# Fitting a minibinder to a family 32 glycosyl hydrolase

The starting design was a 73-residue minibinder directed at a bacterial protein containing a glycosyl hydrolase family 32 N-terminal domain.

Target sequence: MLLADDGPLLGASPQDPISLSYPWVVSTRDGFIIWYGSTVAWDAGNGEMLHVFNRATSSDGMVWAREGQAVTHSLGDAQAFSRPTVLRRDSGEWDMWFSYRAAPGRSYRIGHAASRDGCDWTLDLVGAVIDVFETGWDSQMTCYPFVFDHDGKRYMLYNGNGYGRTGFGLAVLDG

Starting binder: MSRRRIRRFAILQIDYEALSSLENIEEIEVLDVIERGDEFTAILEVRTTDGEVHRKHIVFPDITLDTLDERVQ

Predicted starting complex, target first:
């Protein structure tokens, strides 16, 4: 369900053949941009689902133009994408954090991607992310990032093991 | 250069009773973060295994939350 306060604003299509979920909306001078999860297949051929991030735009929030897959996936390494958080830097460039699974049997991890224009994204799965720790409440997974800026600092809220069953955390990103 | 040091907080200790009073947490979802001056409030939906969904607010630092629920409905 996308932007569906009263019902779906985006339905099935050749670009979104199964289901749409986890929308992230940004207002722009010219309207709105949405990044959303799109289920392409329940099994990508390796026993794990293929869920990608697609992009759409609208000038009025009512009629949406689908623009296809925003972030390149890699079967076995980065698939089952969900829950994007998208921020614009003061420079006008963009960052996205998200949840992903690599292969069957692997738990969720947090990924990062950057873009100069909000359209073409470069994956960064090791740089600006929180990996699991050796022990503790986030030792088996890190997922469902929500990133925001406050008072000149960048923060990330995230779930630990069991989608937050053992812990829910706040991180400060400083470089 | 792009690698960053991350300080992890176990924030359950600050607002622990709001989360720990819920049995069998299945999933936590952040709906929004609202800032006011030098503090911010995280608005959460917590799903439990019995299918119930609970709305929780956490203030950083721990100050009384405002009535933002009306803007999320």
């Amino acid at each position: 369900m996308l932007l569906a306060d009263d019902g779906p604003l985006l339905g099935a299509s050749p670009q979104d053949p199964i289901s749409l979920s986890y929308p992230w909306v940004v207002s722009t001078r010219d309207g709105f941009i949405i990044w959303y999860g799109s289920t392409v297949a329940w099994d990508a051929g390796n026993g794990e689902m293929l869920h990608v991030f697609n992009r759409a735009t609208s000038s009025d929030g009512m009629v949406w133009a689908r623009e296809g897959q925003a972030v390149t996936h890699s079967l076995g390494d980065a698939q089952a994408f969900s829950r994007p958080t998208v921020l614009r830097r003061d420079s006008g460039e963009w960052d996205m954090w998200f949840s992903y699974r690599a292969a069957p049997g692997r738990s969720y991890r947090i990924g990062h991607a950057a873009s100069r224009d909000g359209c073409d994204w470069t994956l960064d799965l090791v740089g600006a992310v929180i990996d699991v720790f050796e022990t503790g409440w986030d030792s088996q997974m890190t997922c469902y990032p929500f990133v925001f800026d406050h008072d000149g600092k960048r923060y990330m809220l995230y779930n630990g093991n069991g989608y937050g069953r053992t812990g829910f955390g706040l991180a400060v990103l400083d470089g | 250069m792009s690698r960053r040091r991350i300080r992890r907080f176990a924030i359950l200790q600050i607002d622990y009773e709001a989360l720990s009073s819920l049995e069998n947490i299945e999933e936590i979802e952040v709906l929004d973060v609202i800032e006011r001056g030098d503090e911010f409030t995280a608005i959460l939906e917590v799903r439990t295994t019995d299918g119930e969904v609970h709305r929780k607010h956490i203030v950083f630092p721990d100050i009384t939350l405002d009535t933002l629920d009306e803007r999320v409905q």

All structures and effects on binding described here came from computational prediction, not laboratory tests.

The binder rested largely on its second strand. Its Glu27 and Glu29 formed salt bridges with target Arg83, and its Ile28 backbone hydrogen-bonded to target Asn159 and Tyr163. Binder Val30, Val33, Phe40, Leu44 and Phe60 covered a hydrophobic patch comprising target Phe146, Phe148, Leu157, Phe168 and Leu170. Each candidate was made from, and compared with, the best design so far, called the template.

## 1. Phe60Trp

In the model, Phe60Trp appeared to leave the binder far worse at binding. Phe60, on the fourth strand, had rested against target Leu170; with tryptophan, the binder could not be placed reliably. The larger ring may not have fitted, and phenylalanine was kept.

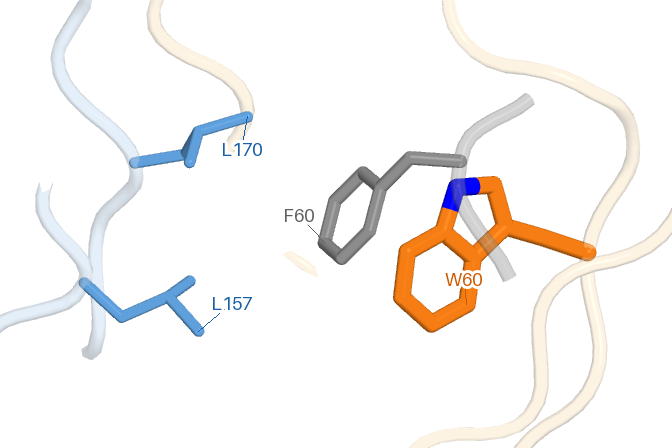
Phe60Trp laid onto the template's pose, with the old side chain gray, the new one orange, and target Leu157 and Leu170 blue. Here and below, any dashes link polar atoms that lie close in one sampled model; some don't hold up in repeat predictions, and the text doesn't count them.

## 2. Ile11Tyr/Glu35Ala

The binder bearing Ile11Tyr/Glu35Ala was predicted to engage the target less tightly than the template, and was dropped. First-strand Ile11 had grazed target Leu170, whereas tyrosine lay against target Trp137. Second-strand Ala35 still touched target His150 but lacked glutamate's hydrogen bond, and binder Phe40 left target Leu170. Either edit could have been responsible.

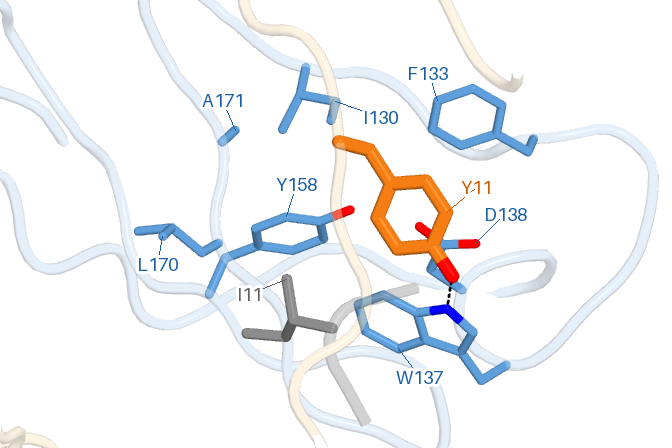
Ile11Tyr in the new pose, near target Phe133, Trp137, Tyr158 and Leu170.

## 3. Arg8Glu/Phe9Ser

Arg8Glu/Phe9Ser was a predicted setback and was not kept. These first-strand positions at most brushed the target, around its Val172, before and after. Binder Phe40 lost contact with target Tyr155, but the local contacts offered little explanation.

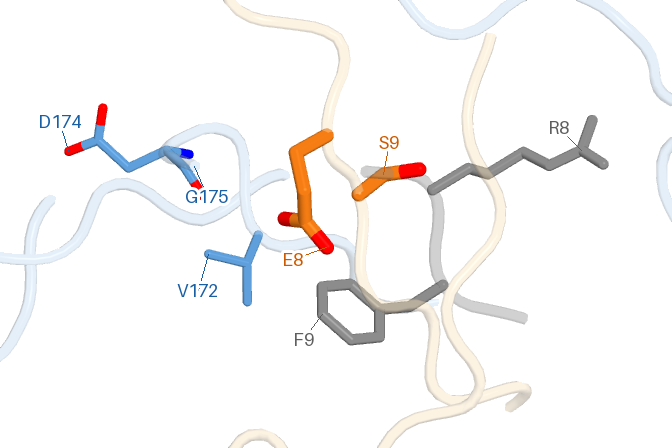
Arg8Glu/Phe9Ser in the new pose, near target Val172, Asp174 and Gly175.

## 4. Asp38Val

Asp38Val left the modelled binder much worse at binding and was discarded. This loop residue had hydrogen-bonded through its backbone to target His150, and the candidate found no dependable placement. Branched valine perhaps disfavored a turn that aspartate allowed.

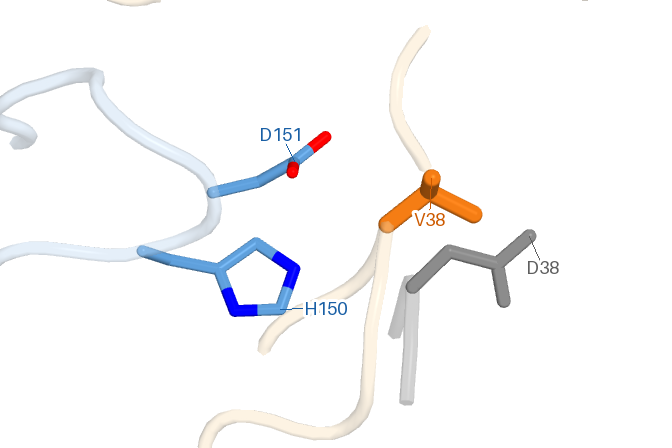
Asp38Val laid onto the template's pose, beside target His150 and Asp151.

## 5. Tyr16Lys

With Tyr16Lys, the binder was expected to hold the target more tightly, and it became the template. Neither residue made a steady target contact from this loop position, so the contacts did not explain the gain.

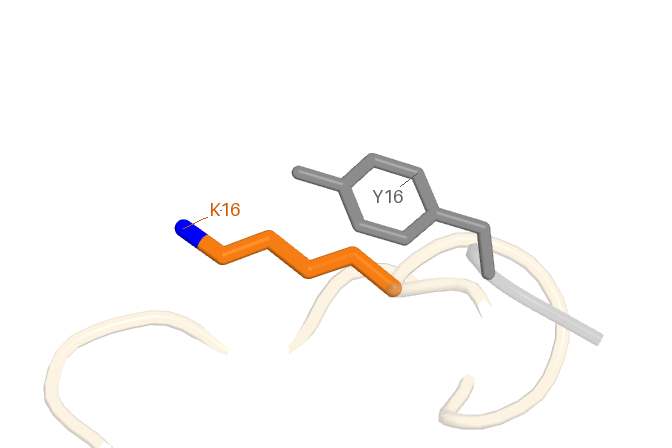
Tyr16Lys, with no target residue close enough to draw.

## 6. Ala10Lys/Leu68Phe

Ala10Lys/Leu68Phe was computed to be an improvement, and both edits were carried forward. First-strand position 10 kept its backbone pairing and packing with target Val172. Loop residue Leu68 had only skimmed target Leu170 and Val172, while phenylalanine settled against both and reached target Tyr155. Fuller hydrophobic coverage was a plausible cause, although neither edit was tried alone.

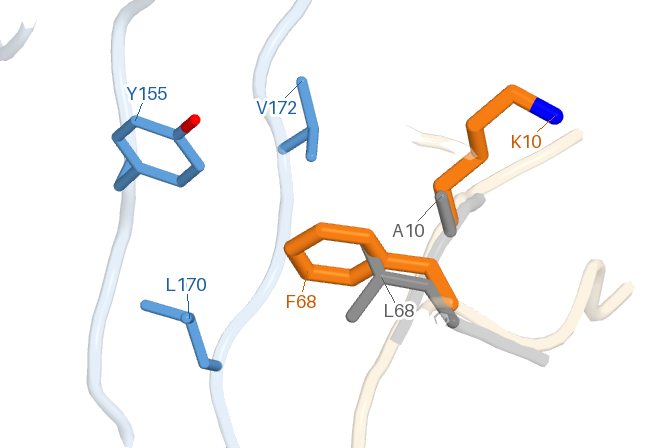
Ala10Lys/Leu68Phe with target Tyr155, Leu170 and Val172.

## 7. Lys10Met/Leu44Ile

In the model, Lys10Met/Leu44Ile made binding far worse, and the template stood. Lys10 had paired with target Val172, and third-strand Leu44 had leaned on target Phe168. No credible complex emerged afterward, and the lost charge could not be separated from the altered branching as a cause.

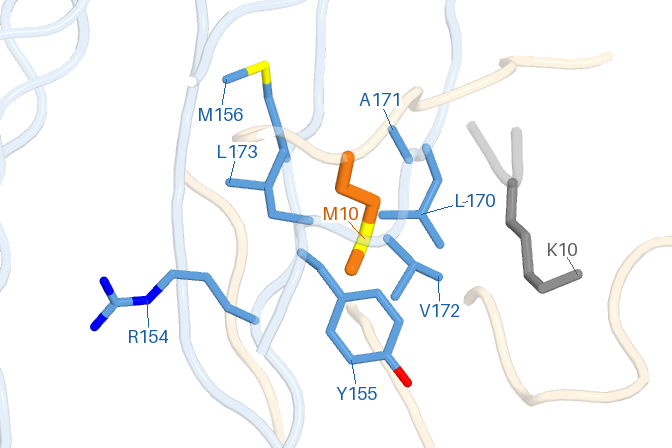
Lys10Met laid onto the template's pose, near target Tyr155, Leu170 and Val172.

## 8. Gln13Phe

The binder bearing Gln13Phe was predicted to engage far less tightly and was set aside. First-strand Gln13 had packed against and hydrogen-bonded to target Trp137; phenylalanine merely brushed target Phe168. The binder shifted, and its Arg7 lost hydrogen bonds to the target backbone at Val126, Gly127 and Val129. Glutamine may have helped hold this template's strand in register.

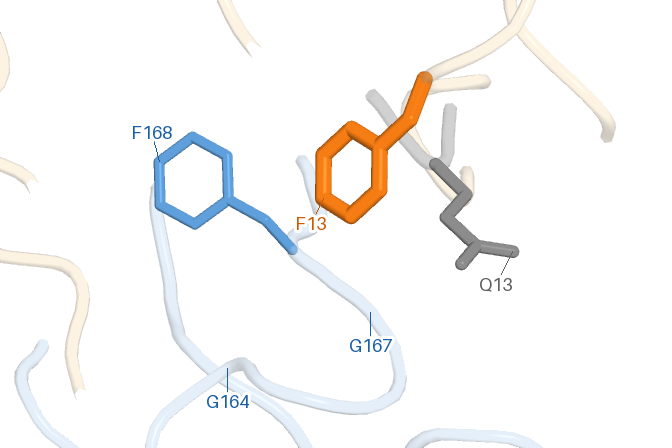
Gln13Phe in the new pose, near target Gly164, Gly167 and Phe168.

## 9. Gln13Phe/Glu35Asp

Gln13Phe/Glu35Asp was a large predicted setback, leaving the template unchanged. Position 13 traded target Trp137 for Leu170, and the shorter Asp35 kept the hydrogen bond to target His150 but not the packing. Binder Arg7 again lost its hydrogen bonds, while Arg8 paired with target Asp174, suggesting that the first strand had slipped.

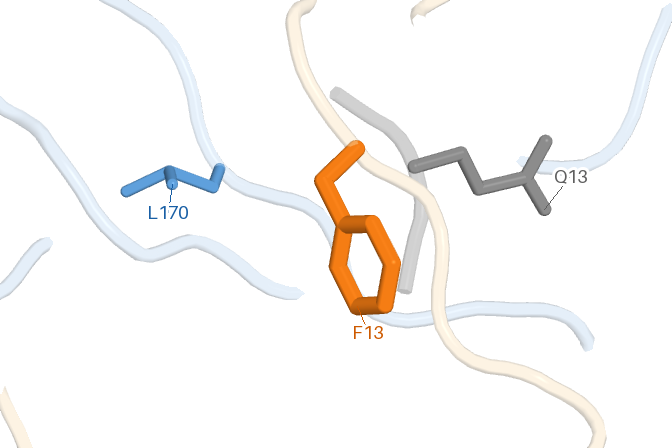
Gln13Phe in the new pose, beside target Leu170.

## 10. Gln13Phe/Asp15Pro

Gln13Phe/Asp15Pro appeared to make the modelled binder better at binding, and it became the template. Phe13 gave up glutamine's hydrogen bond but stayed against target Trp137, also reaching Thr166, Gly167 and Phe168. Further along the strand, Pro15 grazed target Thr166 and Gly167, where aspartate had made no steady contact. Binder Lys16 gained backbone pairing with target Thr166, although binder Val30 left target Phe168.

Only Asp15Pro distinguished this candidate from the eighth, so proline made the difference when Phe13 was present. Its restricted backbone may have held the ring in a useful position.

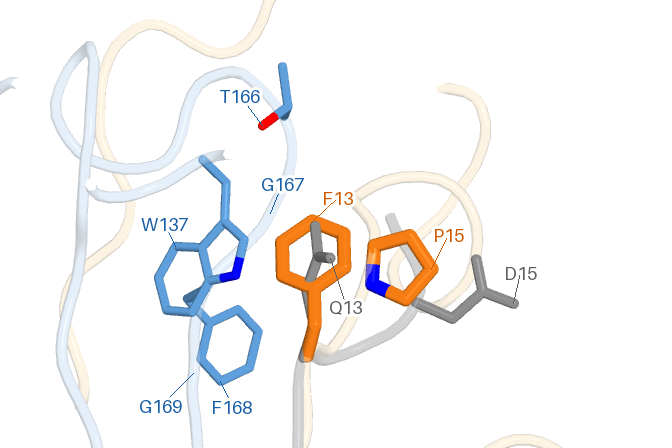
Gln13Phe/Asp15Pro with target Trp137 and Thr166 through Gly169.

## 11. Lys16Met

With Lys16Met, the binder was expected to grip far less tightly, so lysine stayed. The loop lost its packing and backbone pairing with target Thr166, and binder Arg7 and Phe9 also lost contacts. Since lysine outperformed both tyrosine and methionine, a charged, water-compatible side chain may have suited this loop.

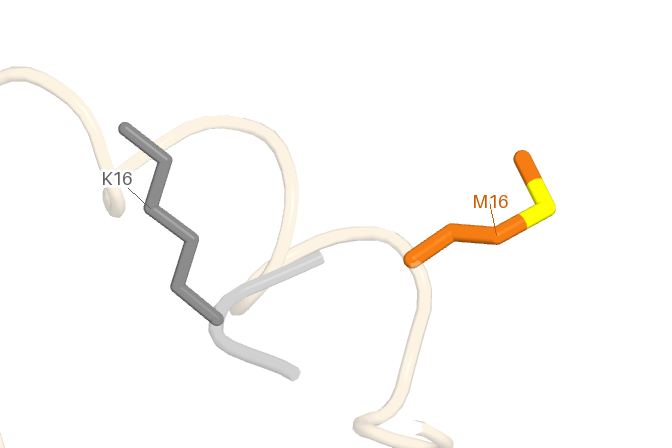
Lys16Met in the new pose, with no target residue near enough to draw.

## 12. Leu19Met/Ile28Tyr

Leu19Met/Ile28Tyr was computed to be a severe setback and was dropped. Loop residue Met19 met target Phe168 more fully than leucine had. Tyr28 added hydrogen bonds to the target backbone at Gly164, Gly167 and Phe168, but lost isoleucine's pairing with target Tyr163. Binder Phe9, Ile14 and Ile25 also lost packing, so the new contacts apparently came at the expense of established ones.

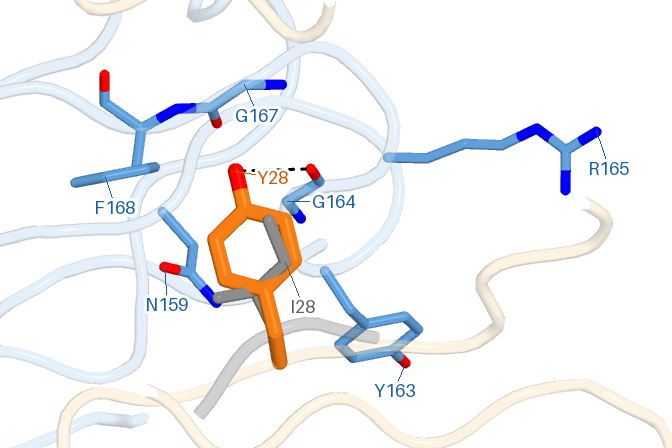
Ile28Tyr with target Asn159, Tyr163, Gly164, Gly167 and Phe168.

## 13. Ile28Lys

In the model, Ile28Lys left the binder far worse at binding, and isoleucine was retained. Ile28 had nestled against target Gly164 and Gly167; with lysine, no bound arrangement was convincing. Burying a charge against that stretch of backbone was probably costly.

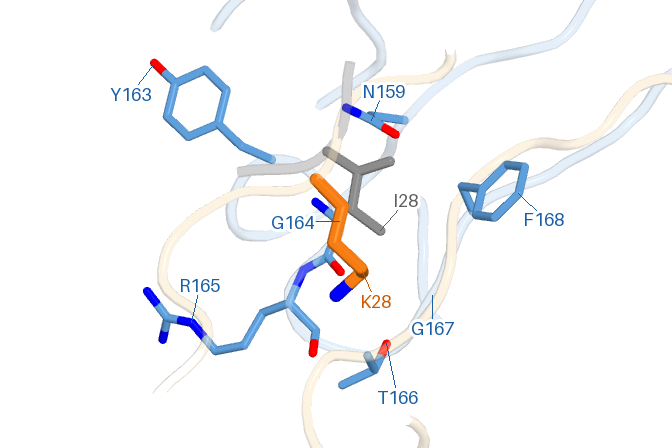
Ile28Lys laid onto the template's pose, near target Asn159 and Tyr163 through Phe168.

## 14. Ala42Arg

The binder bearing Ala42Arg was predicted to engage much less tightly and was discarded. Third-strand Ala42 had lightly touched target Leu157, and the candidate's placement became uncertain. A long, charged side chain presumably found neither room nor a partner on this hydrophobic patch.

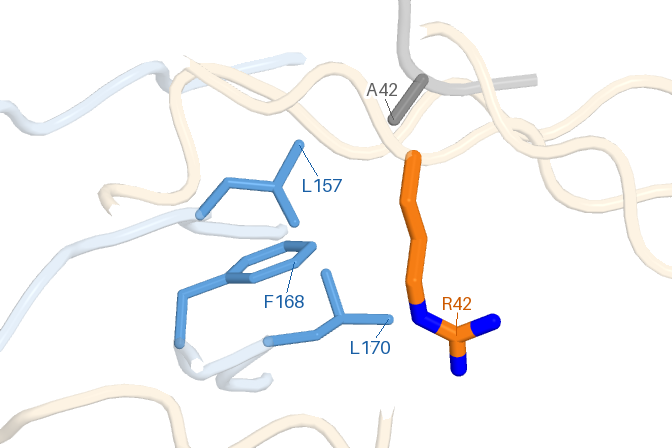
Ala42Arg laid onto the template's pose, near target Leu157, Phe168 and Leu170.

## 15. Ile11Leu

Ile11Leu was a predicted setback and was not adopted. In this template, Ile11 lay against target Phe133, Tyr158 and Ala171; leucine kept Tyr158 but exchanged the others for Trp137. Binder Arg7 lost its hydrogen bonds and Phe9 left target Phe133. Isoleucine's branching near the backbone may have supported the strand better.

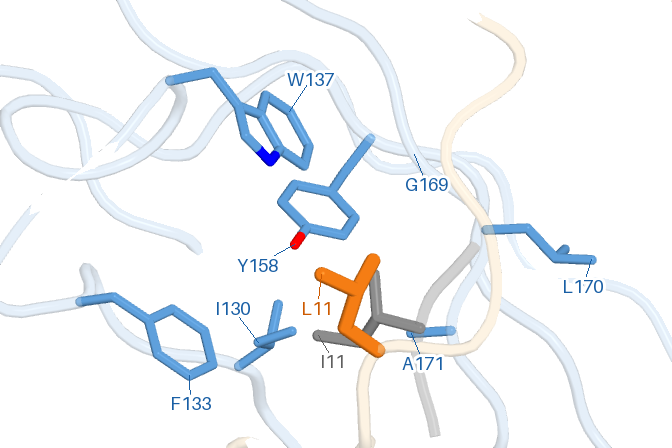
Ile11Leu with target Phe133, Trp137, Tyr158 and Ala171.

## What the target wanted

The best design was candidate 10, carrying Ala10Lys/Gln13Phe/Asp15Pro/Tyr16Lys/Leu68Phe. It was predicted to bind far better than the starting design, with a confidently modelled interface.

Final binder: MSRRRIRRFKILFIPKEALSSLENIEEIEVLDVIERGDEFTAILEVRTTDGEVHRKHIVFPDITLDTFDERVQ

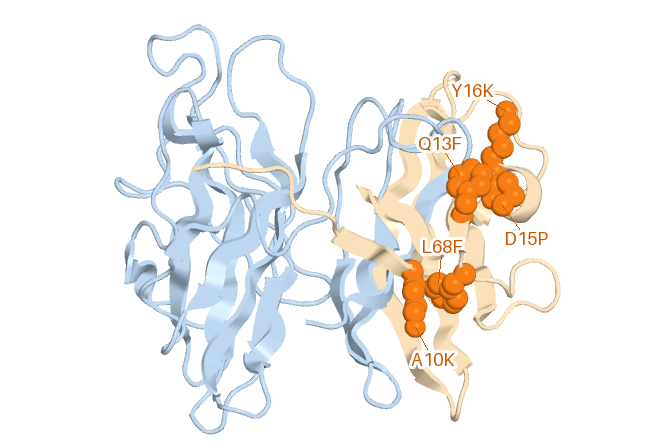
The final complex, with the target pale blue, the binder pale orange, and side chains differing from the start as orange spheres.

The predictions favored backbone pairing of binder residues 10, 12, 14 and 16 with target Val172, Leu170, Phe168 and Thr166, respectively. Along this stretch they preferred isoleucine at 11, lysine at 16, and phenylalanine at 13 only alongside Pro15. On the second strand, the favored design kept Ile28 against the target's glycines and acidic residues at 27 and 29 facing target Arg83. Nonpolar side chains at binder positions 30, 33, 40, 44, 60 and 68 covered the hydrophobic patch, while Glu35 and Asp38 held target His150.

The predictions disfavored long, charged residues at binder positions 28 and 42, tryptophan at 60 and valine at 38. They also weighed against edits that gained local contacts while loosening the first strand's existing hold.